Researcher: Which surface of the target does the binder cover? The target is RelE, the mRNA-degrading endonuclease of a Mucilaginibacter RelBE toxin-antitoxin system, and the binder is a 65-residue minibinder.

Target sequence: MNNRVEVSPEFIRDIKPLAKKYHSLKESVDNLQRQLIENPFLGDSYGSGIFKVRLADKSKGGGKSGGVRVLYYHLEKTSTGIVILLTNIYTKSELGTISKKDAVKQLDDIIREYKSDNVVKNGW

Starting binder: MEKKMPIKYKGQTIDVTVYRLDDDYYRVNYKYNGKERSLEAFPSSPPTLEKLVEMFVIMEIIKEE

The predicted pose of the binder on its target:
């Protein structure tokens, strides 16, 4: 199985305001992408190929963490593996949980922007 | 093996150089506001490397602001 993780421009926009508040967030996201390679079904299914997974918030300590959530989508399923697209990252605080309807509604735009950014790929 | 990946942030171009130390282990060096910094990344796929590097560098810069 040769799964891979891709990052959408929307995910990058979502993570910027969180990076200042959650100092361990880079490590948590790096760890998540590795976990998804091993298990592309982490978290709870939102339906329509969308999943939600909770990240530990090490930057706050103690027991009062707002928690960080990541939405991801199975962009492609092939005989060799799944392409996982990270679409959103958010806290459950004032936004609560992104509804399934809103996640599905946003998804086409997120995918379109992602594909536009990756039209020209320069490899190693 | 190294690759240059300049990144734009807040109107600045950030000089970023990525060194592949192993198949799944990268060192990312960058210079921002006269200071040289580095971070490590463990990307699972070469096609995602540029976006992961960009995101991680921006996140580290934001943490210091």

Modeller: Mostly an early strand and the helices after it. The binder's helix covers a hydrophobic patch around target Phe11, Ile12, Ile15 and Val29, bordered by lysines, while the preceding loop lies near target Arg4 and Glu6. All structures and outcomes here are computed, with no experiment behind them.

Researcher: Each mutant is compared with the parent, the best design so far. Is P47R predicted to make the binder less sticky?

Modeller: No, much stickier, and it becomes the parent. Loop residue Pro47 only grazes target Glu6. Arginine brings a positive charge to that area, though it sits close to the like-charged target Arg4. Binder Ser44 gains contact with Arg4, while binder Phe42 loses target Arg34. These contacts don't explain so large a gain.

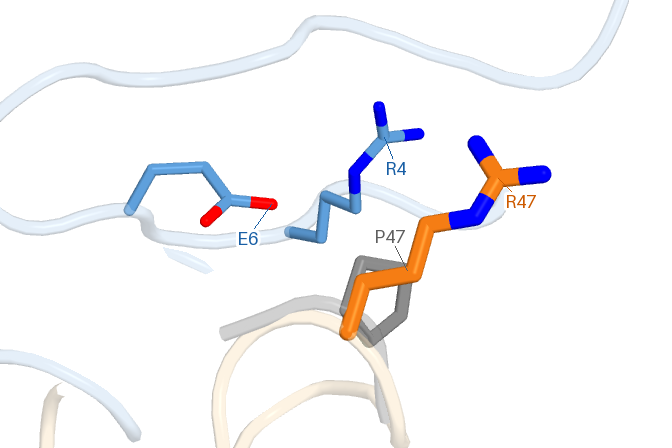
P47R near target Arg4 and Glu6, with the old side chain gray, the new one orange and target residues blue. Here and below, any dashes link polar atoms that lie close in one sampled model; the description keeps to bonds found in a majority of the models.

Researcher: Does M55Y weaken the modelled interaction?

Modeller: Yes, severely. From the binder's helix, Met55 packs against target Phe11, Ile12 and Ile15. The tyrosine mutant has no reliable pose, perhaps because a rigid ring with a polar tip cannot follow this nonpolar surface as flexible methionine does.

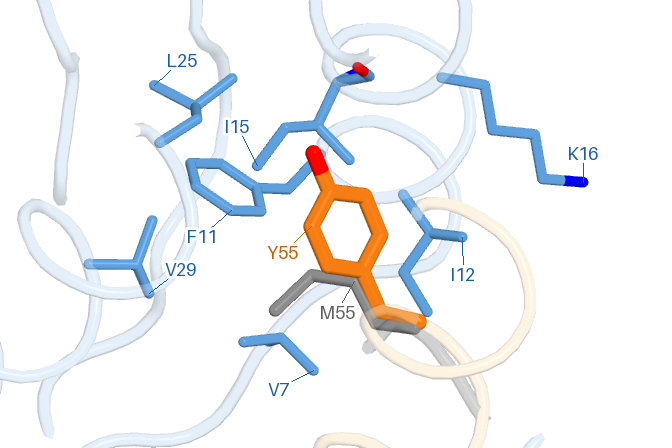
M55Y laid onto the parent's pose, near target Phe11, Ile12 and Ile15.

Researcher: What are S44H and I58L together likely to do to binding?

Modeller: Likely enhance it, and both are kept. In the loop, Ser44 touches target Arg4 and Ile37 and hydrogen-bonds to the Val5 backbone. His44 makes a backbone-to-backbone bond with Val5 and packs against Val5, Gln33 and Ile37. Helix position 58 touches target Lys16 either way. Binder Arg47 also gains a salt bridge to target Glu6, and other contacts shift, so neither substitution can take the credit alone.

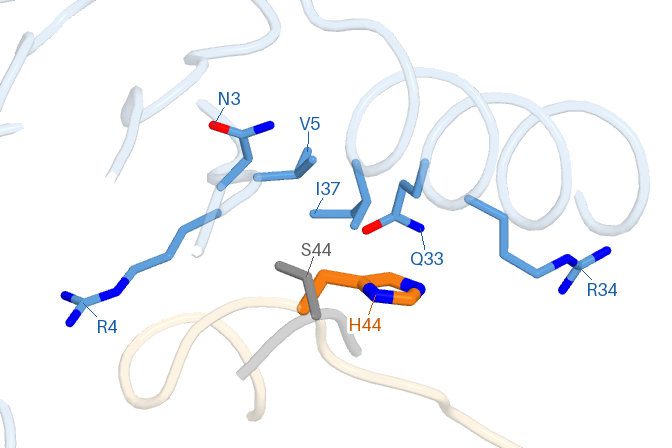
S44H near target Val5, Gln33 and Ile37.

Researcher: Would K51Y be a step backward?

Modeller: No, a predicted step forward, giving the next parent. Helix residue Lys51 touches target Ile12 and forms a salt bridge with Asp117. Tyrosine hydrogen-bonds to Asp117 and the Asn118 backbone, and packs against target residues including Val7, Pro9, Ile12, Tyr114 and Lys121. A broad ring with a hydroxyl seems to suit this mixed surface. Binder Arg47 also gains bonds to target Glu76 and Asn122, though several contacts with target Trp124 go.

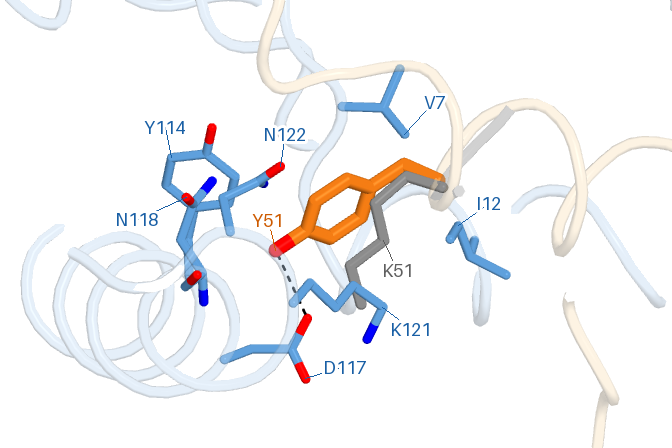
K51Y among target Val7, Ile12, Tyr114, Asp117 and Asn118.

Researcher: With F56E, does the binder become less sticky?

Modeller: Yes, far less in the prediction. Phe56, on the helix, rests against target Lys26 and Val29, and the glutamate mutant finds no convincing pose. It probably loses nonpolar cover while bringing a negative charge near target Asp30.

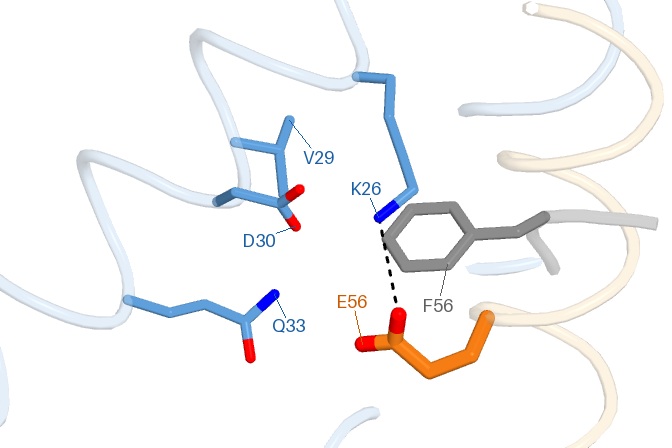
F56E near target Lys26, Val29 and Asp30.

Researcher: Does M55V weaken the interaction?

Modeller: Yes, the modelled interaction is much weaker, with no dependable pose. In this parent, Met55 reaches target Val7 as well as Phe11, Ile12 and Ile15. Valine is hydrophobic but short, branched and less favorable in a helix, so shape probably matters as well as greasiness.

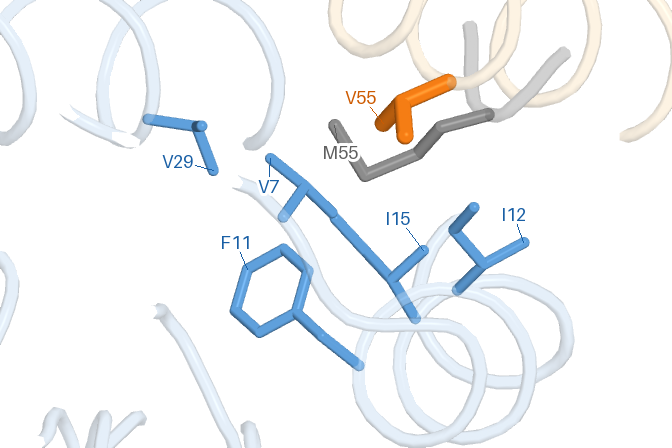
M55V near target Val7, Phe11, Ile12 and Ile15.

Researcher: What's R47N likely to do?

Modeller: Likely diminish binding greatly. By now Arg47 forms salt bridges with target Glu6 and Glu76, packs against Trp124 and bonds through its backbone to Asn122. Asparagine manages only a hydrogen bond to Glu6. Length and positive charge both appear useful here, despite target Arg4 nearby.

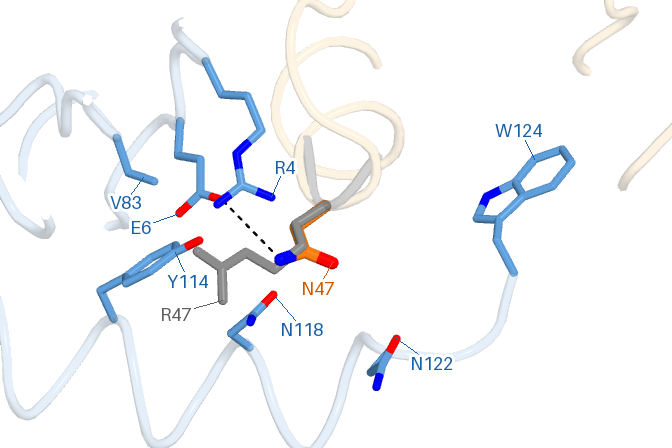
R47N near target Arg4, Glu6, Asn122 and Trp124.

Researcher: Would L58A set the binder back?

Modeller: No, the prediction is more like standing still, and the parent stays. Alanine touches target Lys16 just as leucine does, and binder Glu54 gains a salt bridge to target Lys121. This helix position seems to need little bulk.

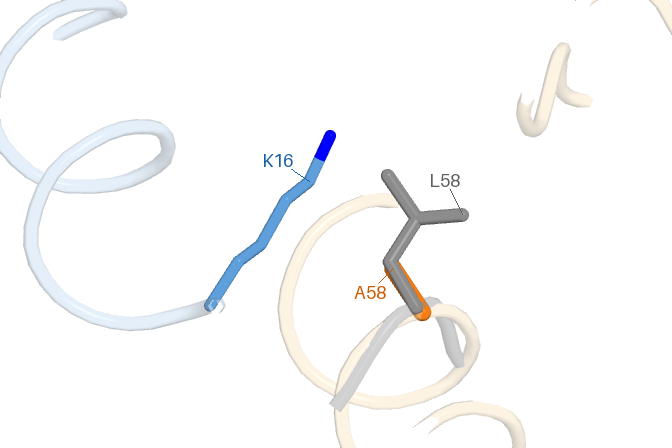
L58A beside target Lys16.

Researcher: Is the E50Q mutant less sticky?

Modeller: Yes, it is predicted to be much less sticky. Helix residue Glu50 lies against target Lys121, whereas glutamine touches Val119. Binder Arg47 loses its bonds to target Glu76 and Asn122, and binder Thr48 loses its packing on target Glu6. The negative charge may help hold this region in place, although Glu50 shows no salt bridge to the target.

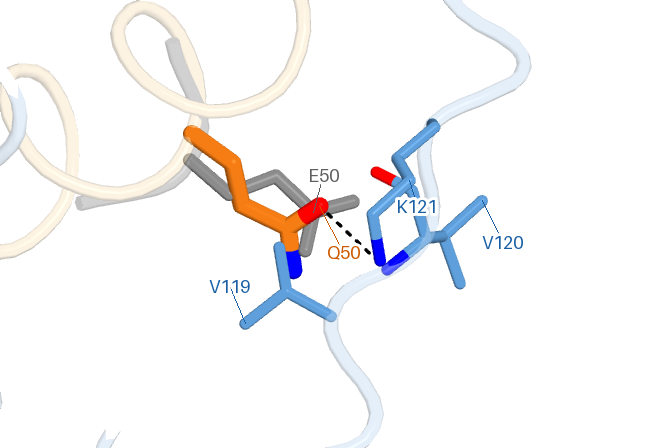
E50Q near target Val119 and Lys121.

Researcher: Does L52V loosen the interaction?

Modeller: Yes, sharply, according to the prediction. Leu52, in the helix, only brushes target Val7 and Gln33. Valine packs against Val7, and other binder residues gain contact with target Trp124. However, binder Tyr51 loses target Asn118 and Lys121, and binder Leu39 loses target Lys26. Leucine may therefore help position the helix despite making little direct contact.

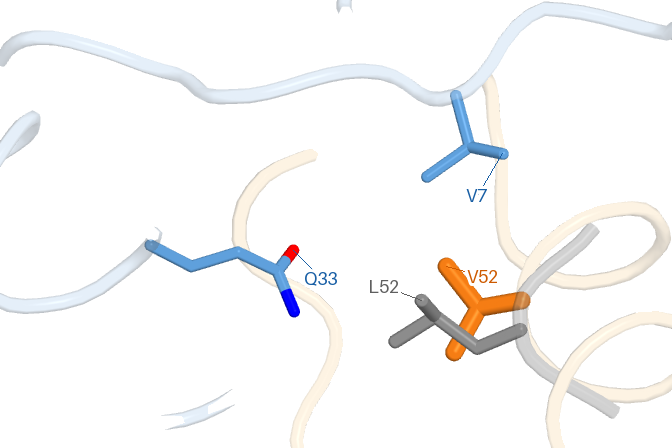
L52V near target Val7 and Gln33.

Researcher: What should we expect from M59W?

Modeller: Much poorer predicted binding, with no trustworthy pose. Met59 extends from the helix among target Ile15, Ala19, Leu25 and Lys26. Tryptophan's rigid double ring is probably a poor match for a space that a slender chain fills.

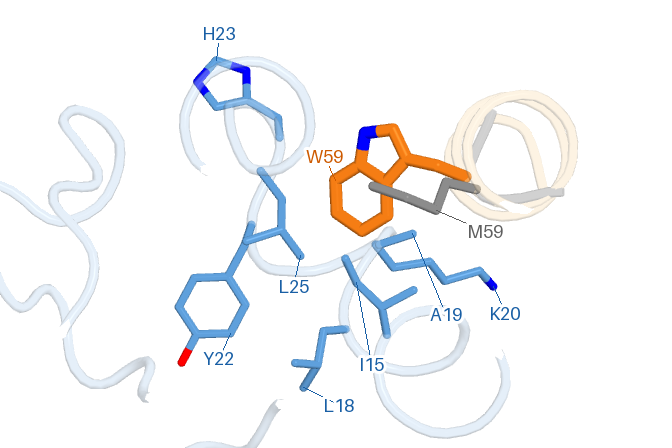
M59W laid onto the parent's pose, near target Ile15, Ala19 and Leu25.

Researcher: Would M55W be a step backward?

Modeller: Yes, predicted binding worsens greatly, and no clear pose replaces Met55's fit against target Val7, Phe11, Ile12 and Ile15. With tyrosine, valine and tryptophan all faring badly, the site seems to prefer a long, unbranched, flexible side chain.

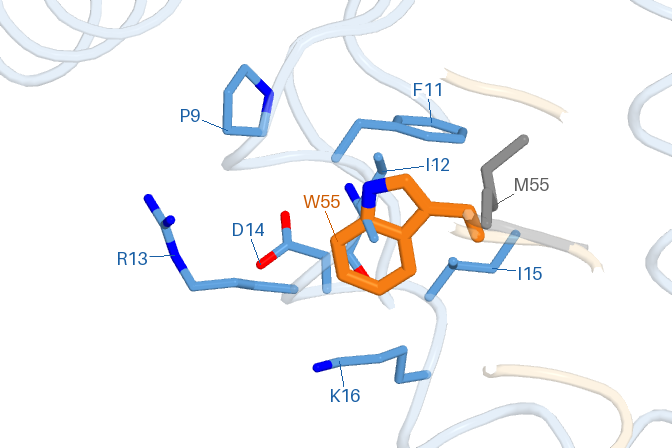
M55W laid onto the parent's pose, near target Phe11, Ile12 and Ile15.

Researcher: Does K63Y make the binder less sticky?

Modeller: Yes, far less in the model. Near the helix's end, Lys63 lies against target His23 and hydrogen-bonds to its backbone. The tyrosine mutant has no reliable pose. Lysine's flexible chain may deliver a hydrogen-bond donor where a ring cannot.

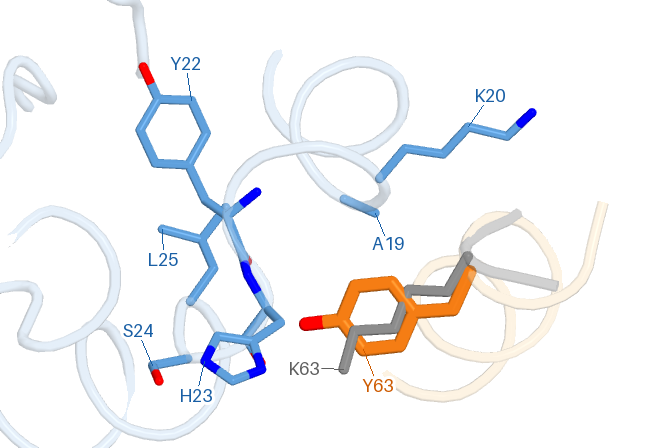
K63Y laid onto the parent's pose, near target Ala19 and His23.

Researcher: Do E40Q and K63N together weaken the interaction?

Modeller: Yes, the predicted loss is large, and the pose becomes uncertain. Strand residue Glu40 bonds to target Lys26 through its backbone, which glutamine could also do, though without the complementary charge. Asparagine may be too short to reproduce Lys63's bond to target His23. Either substitution, or both, could be responsible.

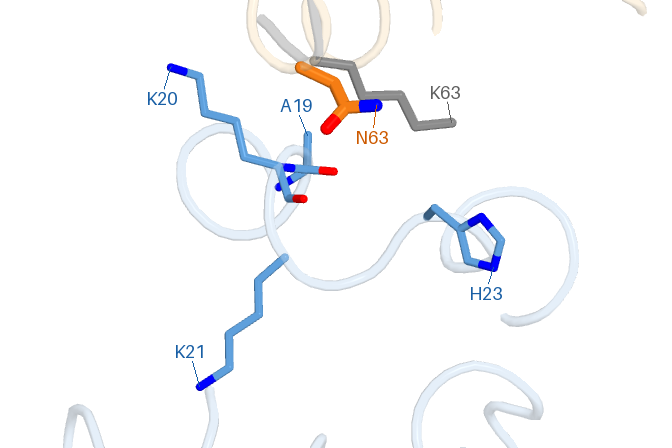
K63N laid onto the parent's pose, near target Lys20 and His23.

Researcher: What are R47F and E54D likely to do together?

Modeller: Likely diminish binding greatly, with no credible pose. Phenylalanine cannot make Arg47's salt bridges to target Glu6 and Glu76. Helix residue Glu54 only skims target Ile12 and Lys121, and aspartate keeps its charge on a shorter chain. Losing the arginine is a plausible cause, given R47N, but this mutant doesn't separate the two.

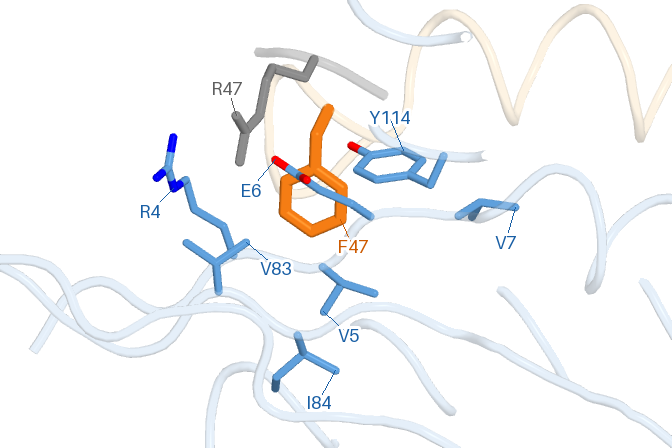
R47F laid onto the parent's pose, near target Arg4, Glu6 and Val83.

Researcher: Would F42T be a setback?

Modeller: No, predicted binding is about level, so the parent stays. Loop residue Phe42 makes only glancing contact with target Lys26, Asp30 and Gln33, and threonine just brushes Gln33. The ring apparently contributes little in this parent.

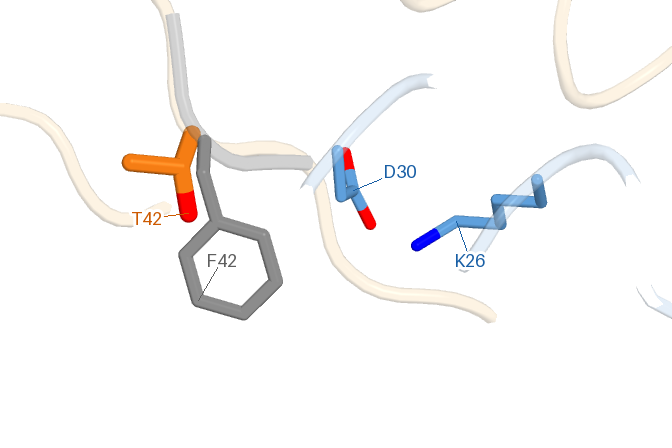
F42T near target Lys26 and Asp30.

Researcher: With M59P, is the binder less sticky?

Modeller: Yes, much less by prediction, and it has no settled pose. Proline lacks Met59's reach toward target Ile15, Ala19, Leu25 and Lys26. It also has no backbone amide hydrogen, so it may distort the binder's helix.

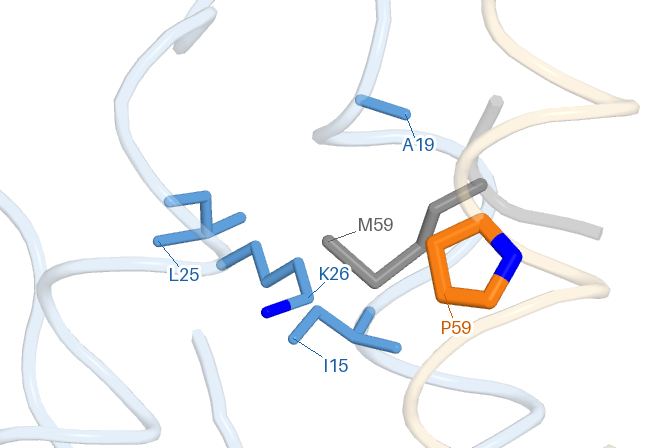
M59P laid onto the parent's pose, near target Ile15, Ala19, Leu25 and Lys26.

Researcher: Do L58G and M59Y together weaken the interaction?

Modeller: Yes, the modelled interaction is far weaker, with no convincing pose. Glycine removes the side chain touching target Lys16 and tends to destabilize helices. Tyrosine puts a ring where methionine fits between target Ile15 and Leu25. The earlier L58A and M59W mutants cast suspicion on tyrosine, but glycine may contribute too.

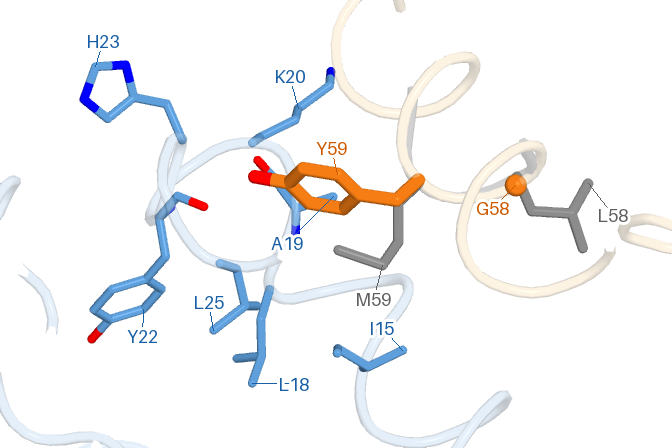
M59Y with L58G, laid onto the parent's pose, near target Ile15, Ala19 and Leu25.

Researcher: Which design comes out best overall?

Modeller: The one carrying S44H, P47R, K51Y and I58L. It is predicted to bind far better than the start, with a confidently modelled interface.

Final binder: MEKKMPIKYKGQTIDVTVYRLDDDYYRVNYKYNGKERSLEAFPHSPRTLEYLVEMFVLMEIIKEE

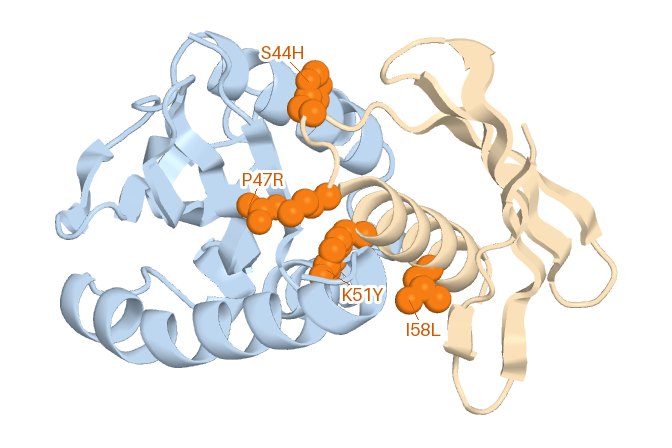
The final complex, with the target pale blue, the binder pale orange and side chains that differ from the start as orange spheres.

Researcher: So what does this target want from a binder?

Modeller: The predictions favor flexible hydrophobic side chains at binder Met55 and Met59, covering the patch from target Val7 and Phe11 to Ala19 and Leu25, with Phe56 against target Lys26 and Val29. They favor a long, positive Arg47 reaching target Glu6 and Glu76, and Tyr51, which combines broad packing with hydrogen bonds to target Asp117 and Asn118.

Around these, they favor keeping binder Glu50 negative, leucine at 52 and the long Lys63 beside target His23. Binder His44 bonds to the backbone of target Val5, though its own benefit is not isolated. Binder positions 42 and 58 tolerate the smaller threonine and alanine, respectively.

The substitutions to avoid are bulky rings at 55 or 59, valine at 52 or 55, proline at 59, an acid at 56, tyrosine at 63, and loss of the charge at 47 or 50.